Side-chain preferences of an antibody Fv against YgdB

A phenylalanine closes the YgdB chain, placing an aromatic ring at a site otherwise made of strands, loops and a short helical stretch. The binder is an antibody Fv with heavy and light variable domains. Every structure and every effect on binding described here is computed rather than measured.

Target sequence: MKAQGNSALGMVLIIMLTGGITLHASRDMLTQGMRGVADEQRFIQGFWQAQSALQWGLTLQWPEQPPLFCQQENQYGWQSCLQRTADDKGLLKGEDRTGEMALWRWVRVQGSTIHPLPQGWIDYCPLAASEQCF

Starting design: VH: QVQLVQSGAEVKKPGASVKVSCKAFGYTFTSNIIHWVRQAPGQGLEWVGWIYPSIGYTRYAQKFQGRVTMTRDTSISTAYMELSRLRSDDTAVYYCARTRSLMVLRFDSWGQGTMVTVSS VL: DIQMTQSPSSVSASVGDRVTIACQASQYINMNVNWYQQRPGKAPQLLIYAADVLRSGVPSRFSGSGSGTDFTLTINSLQPEDFATYYCQQYDDMTATFGGGTKLEIK

Predicted structure:
């Protein structure tokens, strides 16, 4: 009977359509998952770079003038800035190479050298009026 | 929404000075940097300098040293650029633009531009 | 000052074409390059920063690449709204320099 031939062609078309839909949906899910992983890696890399920029900044010499001074690390491209806020105190900023991620740390300033204070790193600017932050 | 709104067009004679303003909205004015960039008619973009509004520090392109002064009024979230001893080749659109870092100069917001025409 | 040599100065292309714009720095600048689009009578708009990071809201047909001295902006499958002037911009030691621009015109 010719009806079985049409039914078989219909089933093949349905199988091919559902396979195509399934493959498309699988590719979309994989693409979204890969974007999520890439976004998480970019955030983690930025955070690591900002932390590294802070640690690197602690090892540097800092001129006594001007009271806000910045330096860039040549290999990884991250940067650190020191803002002297009082006679013996300053705020150190570590920044990833893109400027998207920044971390801050209070430091003791002794001439051109700095030493960490016990508060650790901070992910927001701690100055009393945020309009004073760099 | 970050927005930079500039003062209106100006027509000046050679030898005069011009002062352009840039009022900031939608962010903390003193926590970001205001740059000035100009564009002569039919020409490319040229960086003029920046001001850090928090402490009033400035940096100018070498070409403009001695002729440009950048200031700000933090009480009204406004930056200013003054260019003195104007010449006809100072005719340009002057833009203000914002960066969030002193070291990463990514201009993520721009004013609408201010046309300054220098003619006799 | 670091010079940015941008090429070509203009390019004529059709909707759907792939276009590549180049910038060359006069010295090593790591990945410290941004790309801007400027439509006639408008302020420039940031497209790409840090050489290869696409700004939020910019279509994925735009991409950037390069490191050191040689940088490219690529536009895949041009759209009518992409006909504009494009600028590269470097930064170094708290100063900036723009390339000469590339005018992208409809063929």
């Amino acid at each position: 009977m010719k009806a079985q031939g049409n039914s078989a062609l219909g089933m093949v078309l349905i199988i091919m359509l559902t396979g195509g839909i399934t493959l498309h949906a699988s590719r979309d899910m994989l693409t979204q998952g890969m974007r999520g992983v890439a976004d998480e890696q970019r955030f983690i890399q930025g955070f690591w770079q900002a932390q590294s920029a802070l640690q690197w900044g602690l090892t540097l010499q800092w001129p006594e003038q001007p009271p806000l001074f910045c330096q860039q690390e040549n290999q990884y491209g991250w940067q650190s800035c020191l803002q002297r806020t009082a006679d013996d105190k300053g705020l150190l900023k570590g920044e990833d190479r893109t400027g998207e991620m920044a971390l801050w740390r209070w430091v003791r300033v002794q001439g051109s050298t700095i030493h960490p204070l016990p508060q650790g790193w901070i992910d927001y600017c701690p100055l009393a009026a945020s309009e004073q932050c760099f | 929404q970050v927005q930079l709104v500039q003062s209106g067009a100006e027509v000046k004679k050679p030898g005069a000075s011009v002062k352009v303003s840039c009022k900031a909205f939608g962010y903390t004015f003193t926590s970001n940097i205001i740059h000035w960039v100009r564009q002569a008619p039919g020409q490319g973009l040229e960086w003029v300098g920046w001001i850090y509004p928090s402490i009033g520090y400035t940096r100018y392109a070498q070409k403009f040293q001695g002729r440009v002064t950048m200031t700000r009024d933090t009480s009204i979230s406004t930056a200013y650029m003054e260019l003195s001893r104007l010449r006809s080749d100072d005719t340009a659109v002057y833009y203000c633009a914002r960066t969030r870092s002193l070291m990463v100069l990514r201009f993520d917001s721009w004013g609408q531009g201010t046309m300054v025409t220098v003619s006799s | 000052d670091i010079q940015m040599t941008q090429s070509p100065s203009s390019v004529s292309a059709s909707v759907g074409d792939r276009v590549t714009i180049a910038c060359q720095a006069s010295q090593y600048i790591n990945m410290n390059v941004n790309w801007y689009q400027q439509r006639p009578g408008k302020a420039p708009q940031l497209l790409i920063y840090a050489a290869d990071v696409l700004r939020s809201g910019v279509p994925s047909r735009f991409s950037g690449s390069g490191s050191g001295t040689d940088f490219t902006l690529t536009i895949n499958s041009l759209q009518p709204e992409d006909f504009a002037t494009y600028y590269c911009q470097q930064y170094d030691d708290m100063t900036a320099t723009f390339g000469g621009g590339t005018k992208l015109e409809i063929k």

Numbering is sequential along each chain. Binder residues are marked heavy or light, and all others belong to YgdB. Each variant is compared with its parent, the best design up to that point.

The first variant combines light M31Y and light M94Q. Light M31 rests against R97, while light M94 has no lasting partner. Predicted binding is about unchanged, and the parent stays. The tyrosine only grazes Q75 and R97, and the glutamine finds no steady contact, so neither appears to add anything useful.

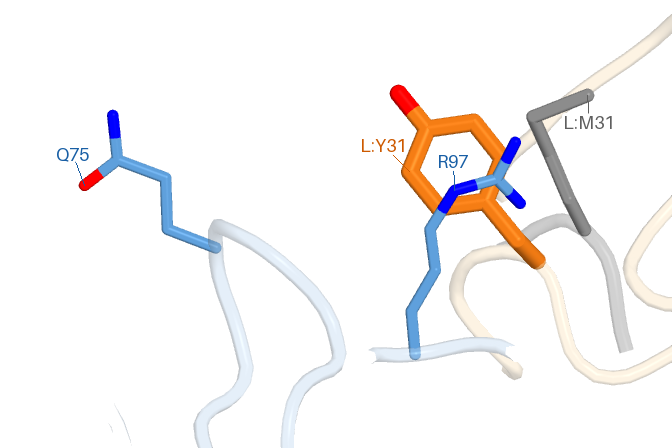
Light M31Y near Q75 and R97, with the old side chain in gray, the new one in orange and target residues in blue. These views use one predicted model apiece and draw its polar contacts as dashes; some don't hold up in repeat predictions, and the text doesn't count them.

Heavy S54N replaces a serine that hydrogen-bonds to the backbone of Q132. The variant comes out level in the prediction and is not kept. Asparagine makes the same bond, suggesting that either small polar side chain serves.

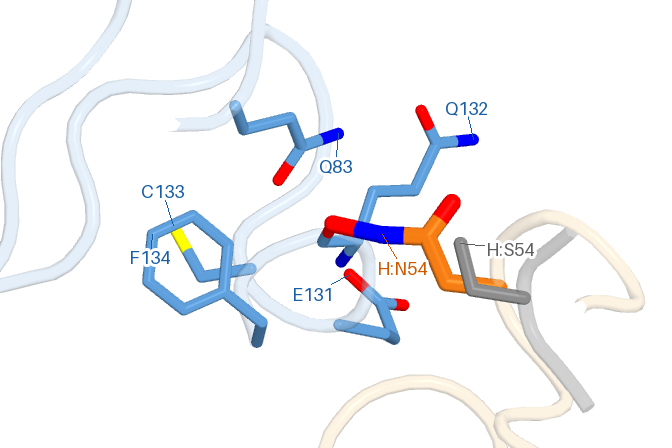
Heavy S54N beside Q83 and the stretch from E131 to F134.

Heavy T30Y is paired with light Y91D. The threonine lies against E131 and bonds to its backbone, whereas light Y91 just brushes R97. Together the mutations are predicted to weaken binding greatly and are dropped. The complex cannot be modelled reliably. Crowding near E131 and the new charge on the light chain are both possible causes.

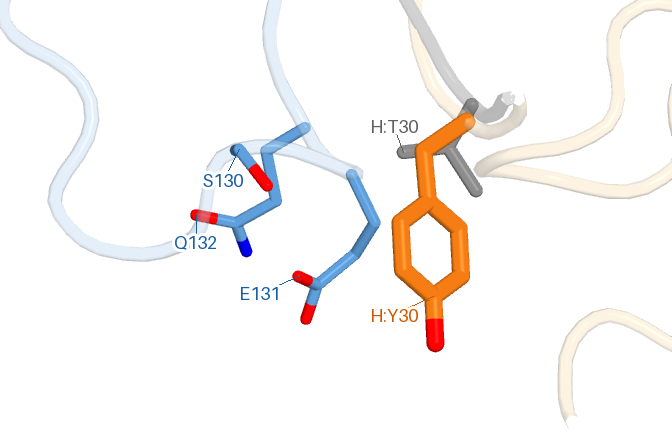
Heavy T30Y with S130, E131 and Q132.

Heavy Y52M removes a tyrosine that contacts L68 and F134 and bonds to the backbone of C133 and F134. Computed binding hardly moves, leaving the parent in place. Methionine retains only the F134 contact, while heavy M103 gains one with C81. Nonpolar packing may make up for the lost bonds.

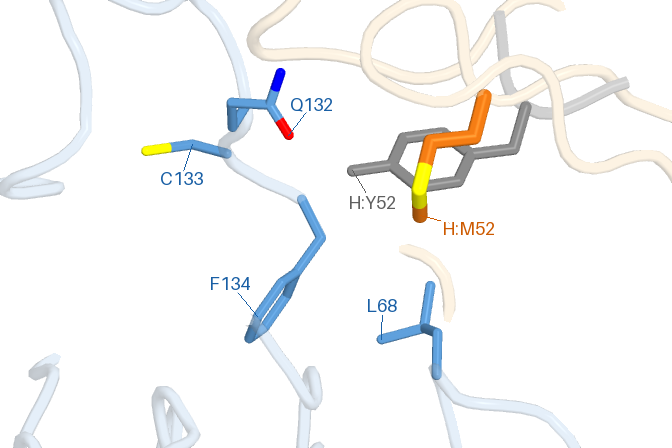
Heavy Y52M among L68, Q132, C133 and F134.

Heavy Y57V and heavy R106I replace a ring resting on P67 and an arginine bonded to the backbone of T98. This variant comes out far behind in the prediction and is set aside. No dependable arrangement emerges. Valine has less reach and isoleucine has no polar side chain, but their effects cannot be separated.

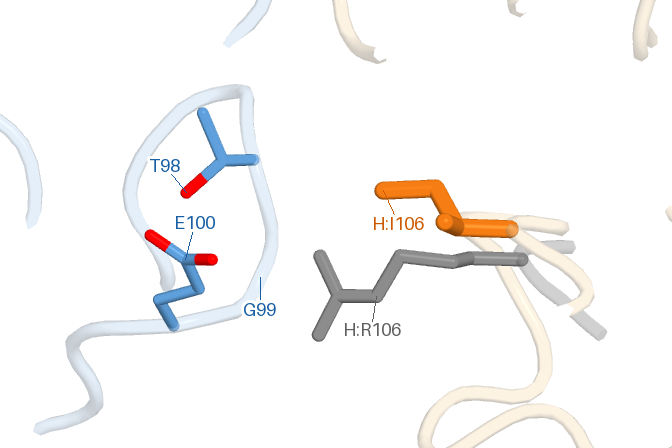
Heavy R106I next to T98, G99 and E100.

Heavy S101L alters a serine that hydrogen-bonds to E95. This single mutation is predicted to weaken binding sharply, so serine stays. The variant's placement is uncertain, but leucine probably puts nonpolar bulk beside a carboxylate that needs a hydrogen-bond donor.

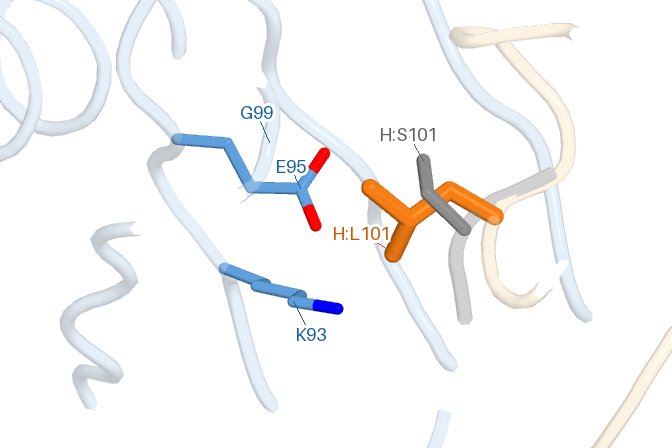
Heavy S101L with K93, E95 and G99.

Light N32S and light A50G shorten two side chains. The asparagine has marginal contact with Q72, and the alanine sits against T98 while its backbone bonds to R97. In the prediction the pair falls behind the parent, which is retained. Without a trustworthy model, lost packing and the flexibility of glycine remain only plausible explanations.

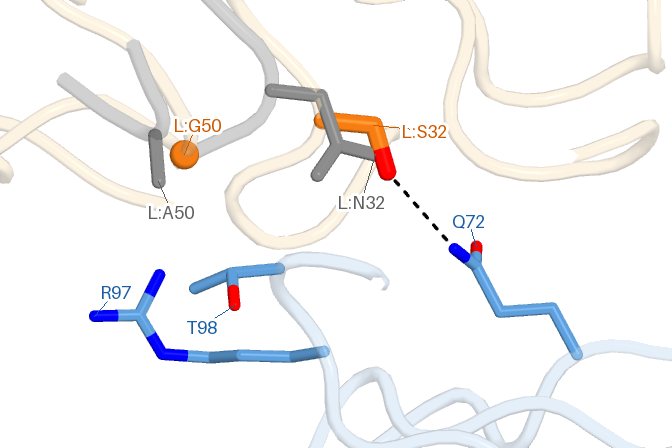
Light A50G and light N32S near Q72, R97 and T98.

Heavy M103A trims a methionine that spreads across C70, Q71, Q72 and Q79. The variant comes out far ahead in the prediction and becomes the parent. Alanine still meets C70 and Q79. Elsewhere, heavy S31 now lies against E131 with a backbone-to-backbone hydrogen bond, and light M94 reaches F69. The long side chain probably held the third heavy-chain binding loop off the strands, and shortening it lets the Fv settle closer.

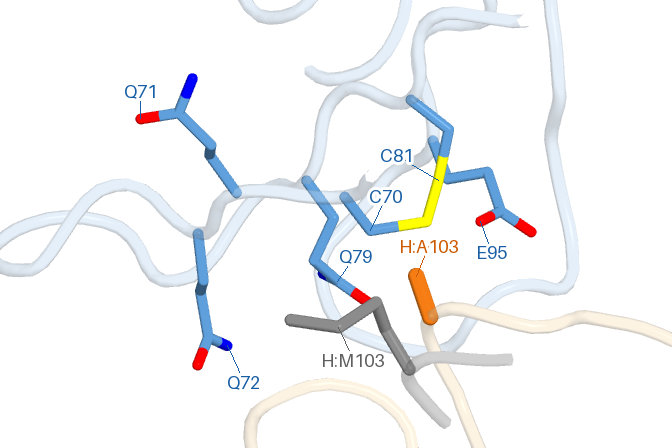
Heavy M103A facing C70, Q71, Q72 and Q79.

Heavy S31R changes that serine at E131, and light Y49T changes a framework tyrosine that touches T98 and E100 and bonds to the latter. Binding is predicted to weaken greatly, and neither mutation is carried forward. The arginine gives up E131 and merely skims F134, while the threonine keeps only T98. Either loss could account for the decline.

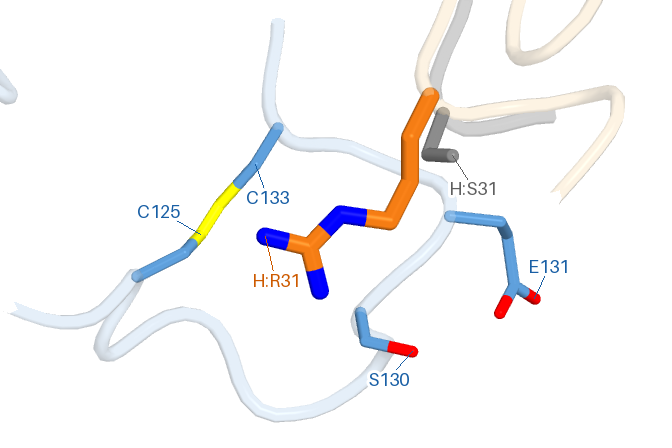
Heavy S31R with C125, S130, E131 and C133.

Heavy Y52L comes with heavy A103I. In this parent the tyrosine contacts L68, C133 and F134 and bonds to the backbone from Q132 to F134, while the alanine touches C70 and Q79. The prediction puts the variant far behind, and it is discarded. Leucine keeps only F134, isoleucine covers the same residues as the earlier methionine, and heavy T28 and heavy S31 lose E131. Renewed bulk at heavy 103 fits this pattern, although the leucine may also contribute.

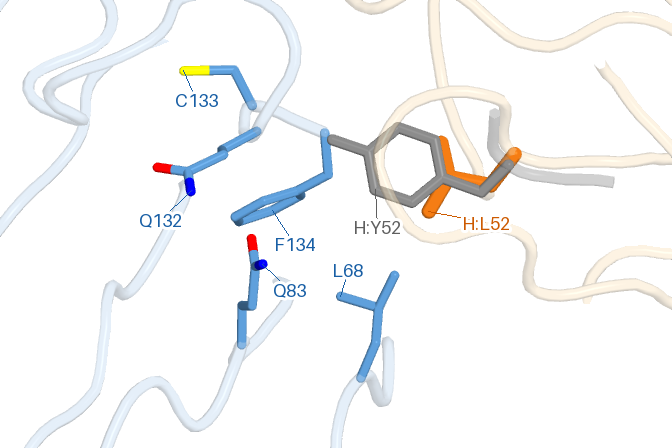
Heavy Y52L among L68, Q83, Q132, C133 and F134.

Heavy R106K and light N32Q are conservative exchanges of residues that bond to the T98 backbone and to Q72, respectively. They are predicted to strengthen binding, and both pass into the parent. Lysine keeps the backbone bond and adds a salt bridge to E100, while glutamine both bonds to Q72 and leans on it. Heavy Y57 also meets P67, and the heavy A103 backbone bonds to Q72. The charge pair is an attractive explanation, but neither mutation is tested alone.

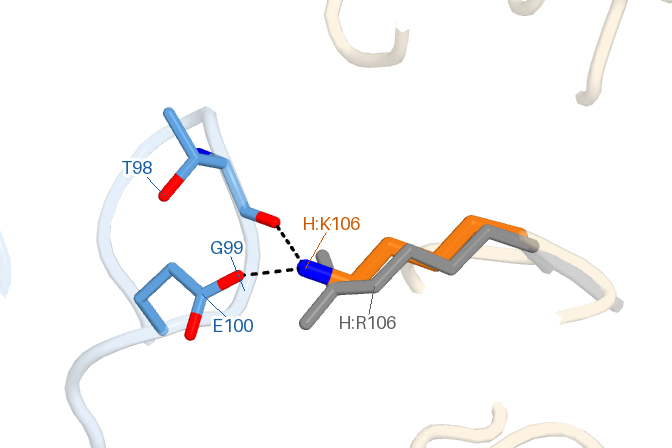
Heavy R106K next to T98, G99 and E100.

Heavy V104N and light Q32V shift polarity in opposite directions. Heavy V104 lies against Q79, T98 and G99, and light Q32 engages Q72. This combination comes out behind in the prediction and is not adopted. Asparagine bonds to the backbone of R97 and T98 but stays packed only against G99, while the new valine scarcely reaches Q72. The added bonds apparently fail to repay the lost packing and the lost bond to Q72.

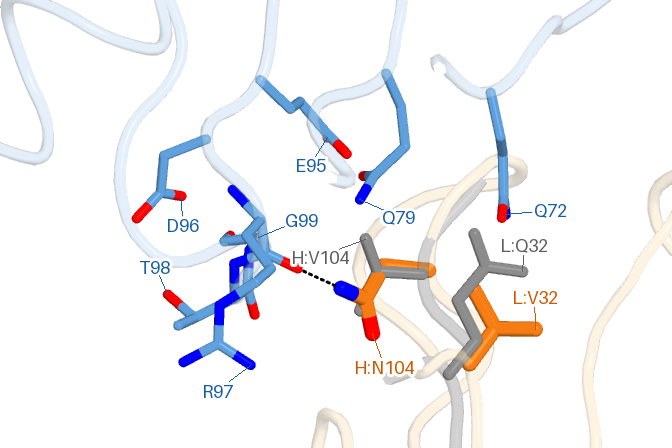
Heavy V104N and light Q32V with Q72, Q79, R97, T98 and G99.

Heavy S31I and light Y28R replace residues that touch E131 and N74, respectively, each bonding to its partner's backbone. The mutations are predicted to weaken binding, so the parent stands. Isoleucine makes only glancing contact around E131, arginine finds no stable partner, and light M31 loses R97. Both larger replacements for heavy S31 loosen the E131 contact, hinting at limited room, though each comes with a second mutation.

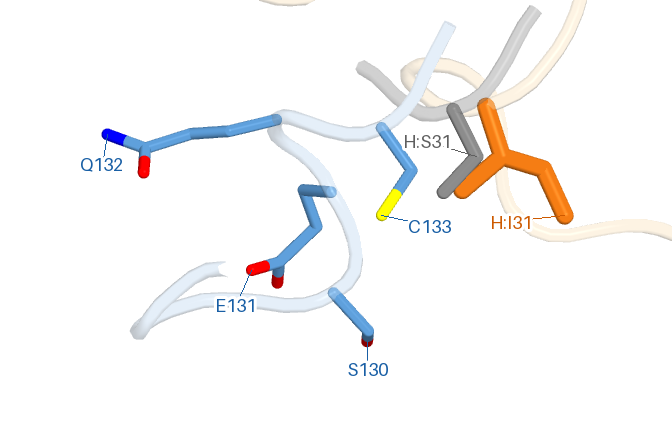
Heavy S31I beside S130, E131, Q132 and C133.

Heavy L102P changes a leucine resting on L68, and light Q32N returns the partner of Q72 to asparagine. The variant comes out ahead in the prediction and replaces the parent. Proline contacts L68, C70 and F134, and asparagine keeps the bond to Q72. Heavy Y52 gains a bond to Q83, heavy I55 meets P67 and heavy Y57 reaches L68, although the bonds from heavy A103 to Q72 and from light Y28 to N74 disappear. Proline may stiffen the loop in a shape suited to this nonpolar patch, but its effect is not isolated.

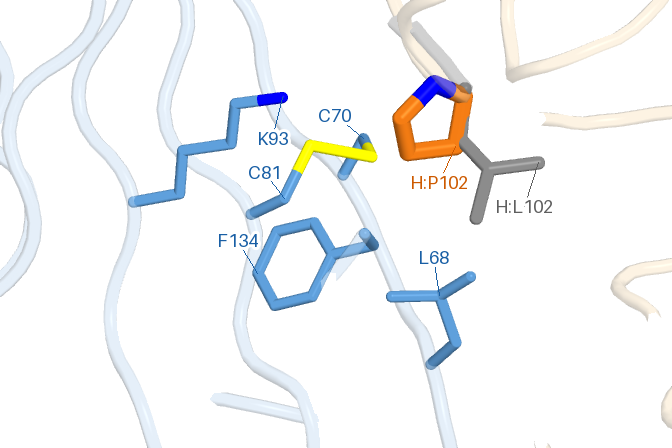
Heavy L102P among L68, C70, C81, K93 and F134.

This variant is the best overall and comes out far ahead of the starting design in the prediction. It carries heavy L102P, heavy M103A and heavy R106K, with the light chain back at its starting sequence.

Final design: VH: QVQLVQSGAEVKKPGASVKVSCKAFGYTFTSNIIHWVRQAPGQGLEWVGWIYPSIGYTRYAQKFQGRVTMTRDTSISTAYMELSRLRSDDTAVYYCARTRSPAVLKFDSWGQGTMVTVSS VL: DIQMTQSPSSVSASVGDRVTIACQASQYINMNVNWYQQRPGKAPQLLIYAADVLRSGVPSRFSGSGSGTDFTLTINSLQPEDFATYYCQQYDDMTATFGGGTKLEIK

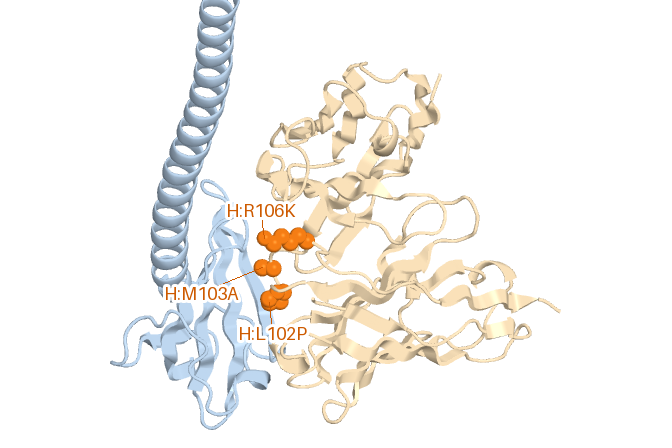
The whole final complex, with YgdB in pale blue, the binder in pale orange and the side chains that differ from the start as orange spheres.

Against YgdB, the predictions favor compact residues in the third heavy-chain loop: a small hydrogen-bond donor at heavy 101 for E95, proline at heavy 102 for L68, C70 and F134, alanine at heavy 103 against the strands, and valine at heavy 104. Lysine at heavy 106 serves both the T98 backbone and E100. Of these, only the preferences at heavy 101 and heavy 103 rest on single mutations.

Around this core, the favored designs keep small polar residues at heavy 30 and heavy 31 near E131, tyrosine at heavy 57 over P67, and tyrosine at heavy 52 against F134, although methionine is tolerated there in the starting design. The light chain supplies an amide at position 32 for Q72, tyrosine at 49 for E100 and alanine at 50 beside R97 and T98. The predictions argue most clearly against bulk at heavy 103 and a large nonpolar group facing E95, and more tentatively against enlarging the residues near E131 or removing the polar partners of Q72, T98 and E100.